The target is a PIN domain-containing protein from Alphaproteobacteria.

Target sequence: MNPVLLDTHAWVWATFESRRLSPLARAALSTAESVCLSAISFYEITRKAALGQWPEMVDRLGELPALLVEQQGREIALDGVACRLAGTLAWDHRDPFDRIIAAVALTTAMPLVSADPAFDALRGPYPAFTRLW

Starting nanobody, numbered sequentially along the chain: EVQLVESGGGVVQPGGSLRLSCAASGFTFRLFSMSWVRQAPGKGPEWVSWISGSGSETFYADSVKGRFTISRDNSKNTLYLQMNSLRPEDTALYYCARDSPLKPLIDLAYSSQGTLVTVSS

Predicted structure:
Amino acid sequence: MNPVLLDTHAWVWATFESRRLSPLARAALSTAESVCLSAISFYEITRKAALGQWPEMVDRLGELPALLVEQQGREIALDGVACRLAGTLAWDHRDPFDRIIAAVALTTAMPLVSADPAFDALRGPYPAFTRLW
Amino acid sequence: EVQLVESGGGVVQPGGSLRLSCAASGFTFRLFSMSWVRQAPGKGPEWVSWISGSGSETFYADSVKGRFTISRDNSKNTLYLQMNSLRPEDTALYYCARDSPLKPLIDLAYSSQGTLVTVSS
């Protein structure tokens, strides 16, 4: 159908461990017009690996942007409009990566593929927001 | 260019065994989960088995549990399927694929020639 945005873990799972995806997420990814990833997800992966917070990704860092191209996915560049929205979201979730990803989903009007139900709180202040899992 | 080349098929009697191999090139094999898929004549594709990139997790379709074993050797970029206690209904063309819901990777699963397994008495 329309394009979808993946959060960071959903993309890692879709790429390397697709059995971890829910049936709905798997169907959404296989039928989407295009799959999209925010550039911030590459930063999140590499930063967390460097900090010892995502050790299984250390061996995978050199491949990341090329893998998205191989998947015919679209990288969504991060602009100041999305960053400003991320900082001011009506959402008490503090993770800056999740806030940026949510803002990208809102500014691009894409549903978000994510296992994290914390994003569902966005549906109140942002009724068009959709999470697929 | 990503290439997956299957081998090891053949004709075998019921109860027999075969070991299929899949040689991978053109990508960093160890990073990707892999699947075996089969297609019997006149039928649609059927997922057979799955293995994680590290090889630490495996899953099997109910029709093959206990008879088939998926494995991989990441140092040789090779995926395996050990098939024991073969039955006539296992007759099919067998393919290996990178397991992903993303469209280009799904389409790649059917671009190889596969390896034919025929189980008949």

All structures and binding outcomes described here are computed, not measured.

## Step 1: Positions 27 and 100

What happens when the binder takes two replacements, phenylalanine 27 to tyrosine and serine 100 to aspartate? Predicted affinity falls, and the starting design remains the incumbent. Phe27 has no stable contact with the target, whereas Ser100 hydrogen-bonds to the backbone of target Ala14. The variant cannot be placed reliably on the target, so its contacts are unknown.

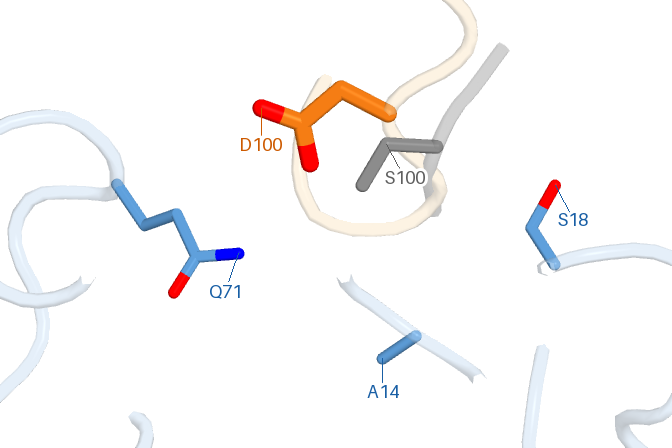
Serine 100 to aspartate, with the old side chain gray, the new one orange, and target Ala14, Ser18 and Gln71 blue. Throughout, dashed lines are the polar contacts of just the one model drawn; the text follows the consensus of the predictions, so the two can differ.

## Step 2: Position 100

What does serine 100 to aspartate do alone? It is expected to hurt and is set aside. Again no trustworthy bound structure emerges. Serine's small hydroxyl can donate a hydrogen bond to a backbone carbonyl, and a larger, negatively charged carboxylate probably cannot fill that role at target Ala14.

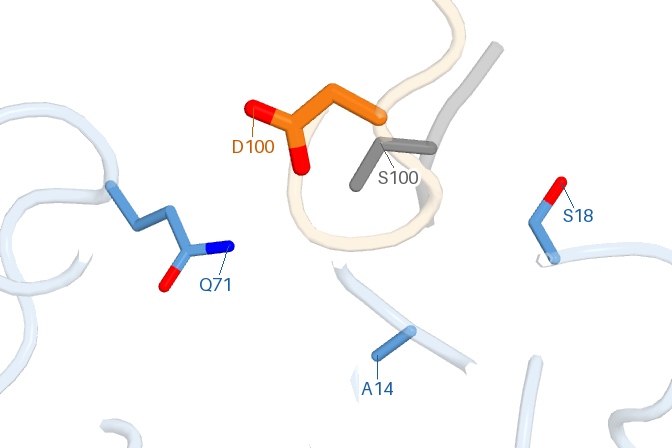
Serine 100 to aspartate beside target Ala14, Ser18 and Gln71.

## Step 3: Position 101

How does the binder respond to proline 101 to alanine? Predicted binding is essentially unchanged, so the incumbent stays. The proline ring rests against target Leu21, Arg26, Leu29 and Ser30. Alanine instead touches target Ala14 and forms a backbone-to-backbone hydrogen bond with it, while binder Asp99 loses its backbone bond to target Ser18. The gains and losses may cancel.

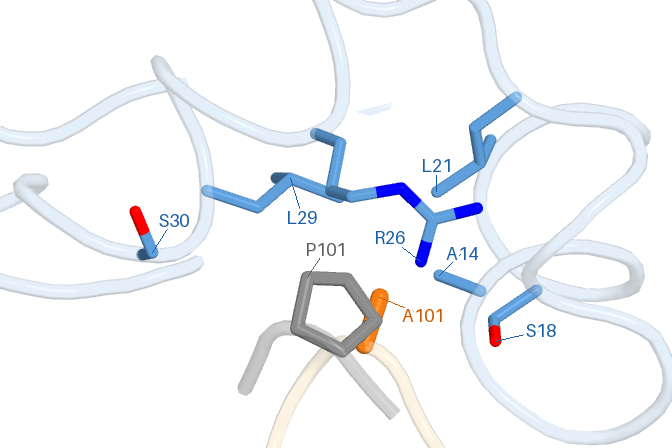
Proline 101 to alanine among target Ala14, Leu21, Arg26, Leu29 and Ser30.

## Step 4: Positions 98 and 100

What follows from arginine 98 to isoleucine with serine 100 to histidine? The pair is predicted to diminish binding and is not kept. Isoleucine cannot reproduce Arg98's salt bridge with target Glu70, and histidine puts a ring where serine meets the target backbone. Either could be responsible, and the modelled complex is too uncertain to say.

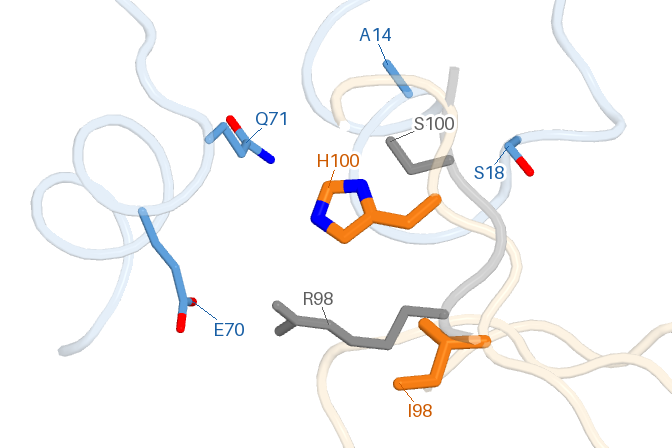
Arginine 98 to isoleucine and serine 100 to histidine, with target Ala14, Ser18, Glu70 and Gln71.

## Step 5: Position 102

What comes of leucine 102 to isoleucine? Predicted affinity rises sharply, and this variant becomes the incumbent. Isoleucine keeps leucine's contacts with target Leu29, Val35 and Gln71 and adds Ala14. Elsewhere, binder Leu31 picks up target Asp59. The two side chains are hydrophobic isomers, but isoleucine branches nearer the backbone, a shape that seems to fit this largely nonpolar patch more closely.

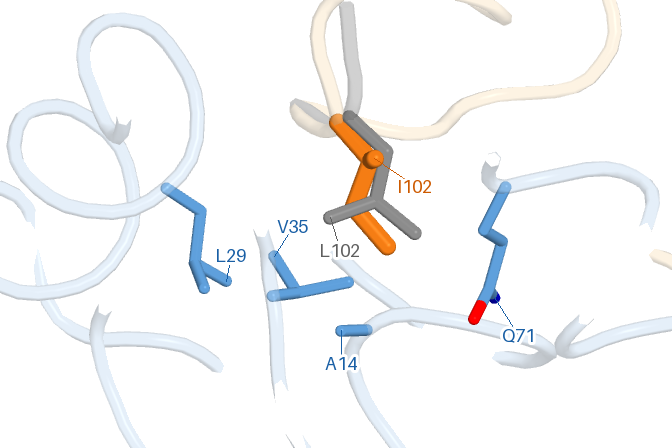
Leucine 102 to isoleucine amid target Ala14, Leu29, Val35 and Gln71.

## Step 6: Position 33

With Ile102 in place, what is the effect of serine 33 to glycine? Predicted affinity holds about level, and the incumbent stands. The serine side chain's hydrogen bond to the backbone of target Phe16 disappears, but the bond between the two backbones survives, and binder Glu57 gains a salt bridge with target Arg20. The hydroxyl appears dispensable.

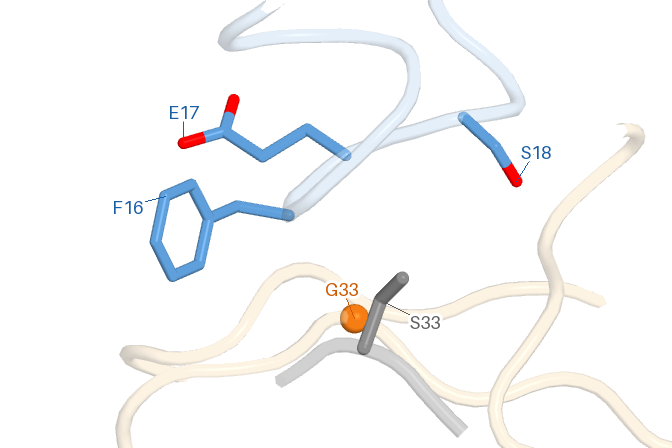
Serine 33 to glycine next to target Phe16, Glu17 and Ser18.

## Step 7: Positions 101 and 104

How do proline 101 to glycine and proline 104 to glycine fare together? Predicted binding is greatly reduced, so both prolines stay. In the incumbent, Pro101 lies against target Leu21, Arg26 and Leu29, while Pro104 has no lasting contact. The variant has no dependable placement. Exchanging two rigid residues for two very flexible ones may loosen the loop that presents Ile102.

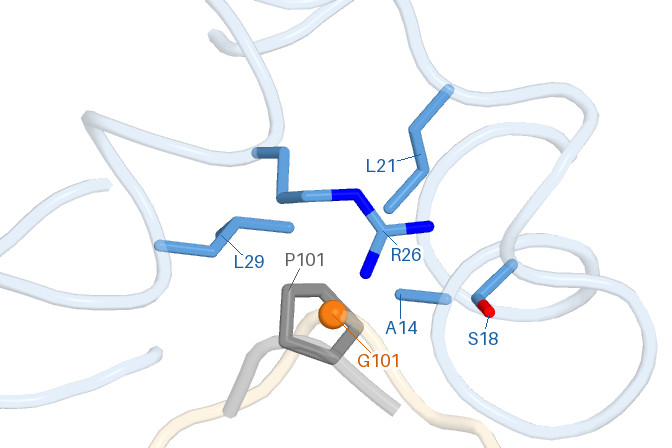
Proline 101 to glycine, with target Leu21, Arg26 and Leu29.

## Step 8: Positions 59 and 102

What about phenylalanine 59 to glutamate with isoleucine 102 to histidine? These are expected to hurt badly and are dropped. Phe59 had leaned on target Arg19, and Ile102 on target Ala14, Leu29, Val35 and Gln71. A polar histidine plausibly suits that patch poorly, though the new contacts are unresolved and the glutamate may share the blame.

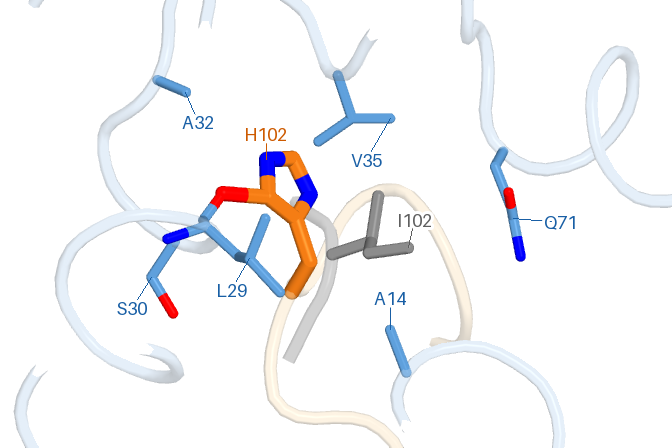
Isoleucine 102 to histidine among target Ala14, Leu29, Val35 and Gln71.

## Step 9: Positions 100 and 103

Where do serine 100 to asparagine and lysine 103 to arginine lead? Predicted affinity decreases steeply, leaving the incumbent in place. How the variant would sit is unclear. Lys103 has no consistent target partner and arginine preserves its charge, so suspicion falls mainly on asparagine, which may be too large for serine's spot against target Ala14.

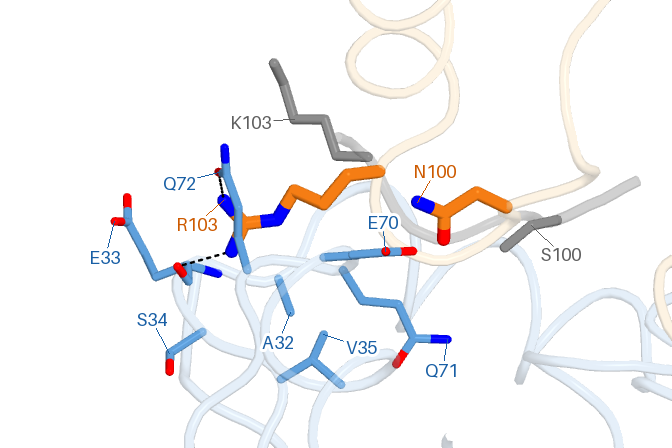
Serine 100 to asparagine and lysine 103 to arginine, with target Val35, Glu70, Gln71 and Gln72.

## Step 10: Positions 31 and 53

What results from leucine 31 to isoleucine with glycine 53 to serine? The pair is predicted to boost binding, and both enter the incumbent. Ile31 retains contact with target Phe16 and Arg60, including a backbone hydrogen bond to the latter, and trades Asp59 for Glu63. Where glycine had no regular partner, Ser53 hydrogen-bonds to target Glu17 through both backbone and side chain, and also to Arg60. These new bonds are the likelier source of the gain, although this step cannot separate the two replacements.

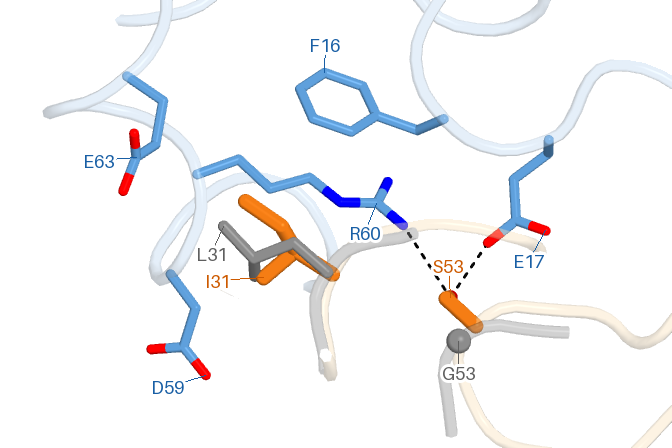
Leucine 31 to isoleucine and glycine 53 to serine, with target Phe16, Glu17, Asp59, Arg60 and Glu63.

## Step 11: Positions 52 and 100

How does the design take serine 52 to glycine and serine 100 to arginine? Predicted affinity falls a long way, and neither is adopted. Position 52 only grazes target Glu17, before and after. Arg100 bonds to the backbone of target Glu70 instead of Ala14, while binder Asp99 loses its backbone bond to target Ser18 and binder Pro101 loses target Leu29. The long side chain seems to find a new partner at its neighbours' expense.

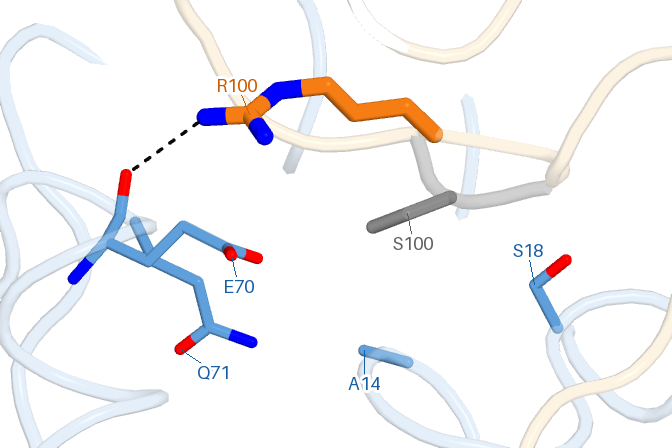
Serine 100 to arginine, with target Ala14, Ser18, Glu70 and Gln71.

## Step 12: Positions 33 and 101

What do serine 33 to aspartate and proline 101 to arginine bring? They are predicted to diminish binding severely and are discarded. No reliable complex is available to explain why. Aspartate would put a negative charge where serine bonds to the backbone of target Phe16, and arginine would put a bulky positive group by target Leu21, Leu29 and the like-charged Arg26. Both could be costly.

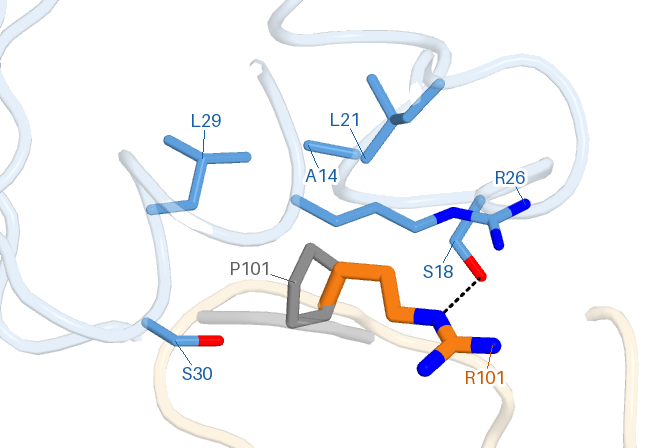
Proline 101 to arginine near target Leu21, Arg26, Leu29 and Ser30.

## Step 13: Position 101

How does proline 101 to alanine behave in the present incumbent? Predicted binding is about the same, and proline is retained. Alanine again exchanges target Leu21, Arg26 and Leu29 for contact and a backbone bond with Ala14. Binder Asp99 rearranges its bonding to target Ser18, Ser33 loses its backbone bond to target Phe16, and Ser53 loses one bond to target Glu17. The contacts do not explain why these losses cost so little.

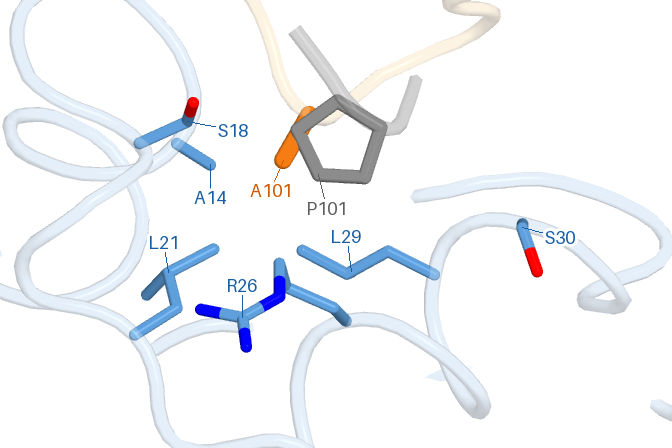
Proline 101 to alanine beside target Ala14, Ser18, Leu21, Arg26 and Leu29.

## Step 14: Positions 31 and 33

What happens with isoleucine 31 to leucine and serine 33 to glycine? Predicted affinity increases, making this the incumbent. Leu31 touches target Asp59 as well as Phe16, Arg60 and Glu63. Gly33 gives up the hydroxyl's bond but keeps the backbone bond to target Phe16, and binder Asp99 gains a salt bridge with target Arg19. Gly33 was neutral earlier, but in a different background, so the credit belongs to the pair.

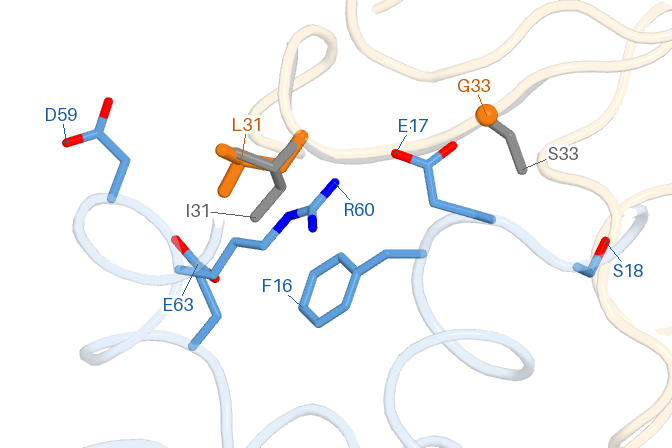
Isoleucine 31 to leucine and serine 33 to glycine, with target Phe16, Asp59, Arg60 and Glu63.

## Step 15: Positions 100 and 102

What is the effect of serine 100 to threonine with isoleucine 102 to glutamate? Predicted binding is strongly reduced, and the incumbent holds. The variant's position on the target is uncertain. Glutamate would bring a charge to where Ile102 nestles against target Ala14, Val35 and Gln71, which is probably unfavorable. Threonine keeps a hydroxyl, but its extra methyl might crowd the target backbone.

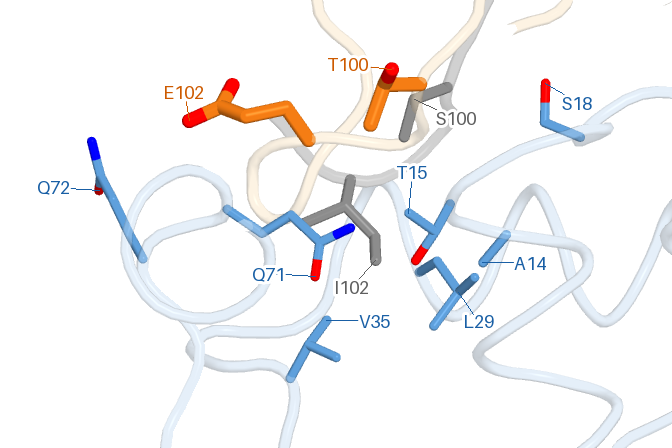
Serine 100 to threonine and isoleucine 102 to glutamate, with target Ala14, Leu29, Val35 and Gln71.

## Step 16: Positions 53 and 99

How do serine 53 to lysine and aspartate 99 to threonine turn out? They are expected to hurt considerably and are not carried forward. Ser53 bonds to target Glu17 and Arg60, while Asp99 forms salt bridges with target Arg19 and Arg26 and a backbone bond to Ser18. Lysine may be too long, and neutral threonine cannot form salt bridges, but without a credible bound structure the cause remains open.

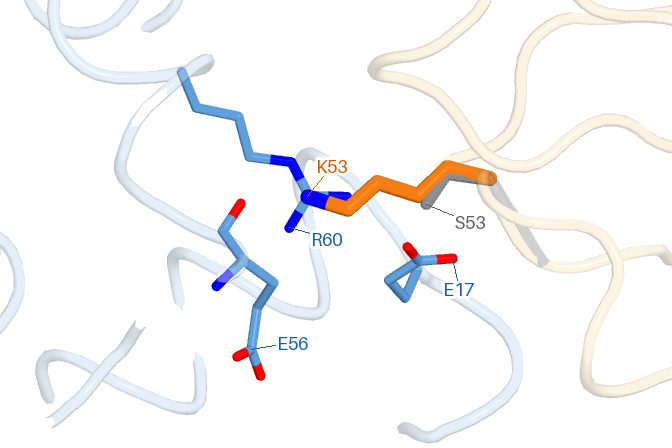
Serine 53 to lysine, laid onto the earlier design's pose, with target Glu17, Glu56 and Arg60.

## What the target asks of a binder

The best design is the incumbent from step 14, with predicted binding far better than at the start. It carries serine 33 to glycine, glycine 53 to serine and leucine 102 to isoleucine.

Final sequence: EVQLVESGGGVVQPGGSLRLSCAASGFTFRLFGMSWVRQAPGKGPEWVSWISSSGSETFYADSVKGRFTISRDNSKNTLYLQMNSLRPEDTALYYCARDSPIKPLIDLAYSSQGTLVTVSS

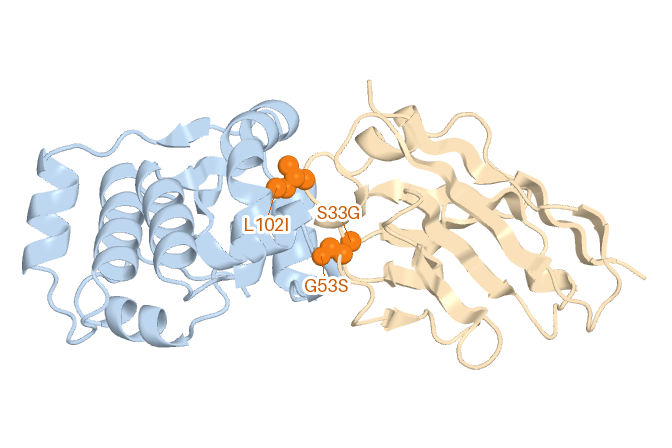
The final complex, with the target pale blue, the binder pale orange and side chains that differ from the start as orange spheres.

The predictions favor a branched hydrophobic residue at binder position 102, specifically isoleucine, against target Ala14, Val35 and Gln71. They also favor serine at 53, bonding to target Glu17 and Arg60; it is all that separates the final design from the neutral variant of step 6. Position 100 does best as serine, since every variant altering it fares worse, though only aspartate is tried alone. Position 101 accepts proline or alanine, position 33 glycine or serine, and leucine at 31 suits the surface around target Phe16.

The confidently modelled final interface also pairs opposite charges: binder Arg30 and Arg98 with target Asp59 and Glu70, binder Glu57 with target Arg20, and binder Asp99 with target Arg19 and Arg26. Among the binder's aromatic residues, Trp47, Trp50 and Phe59 lie against target Arg19, and Phe32 against target Thr15, Phe16 and Leu67.

Judging mostly from paired replacements, the predictions favor avoiding larger side chains at 100, polar or charged ones at 102, new charges at 33, 53 or 101, glycines in place of both loop prolines, and loss of the salt bridges at 98 and 99.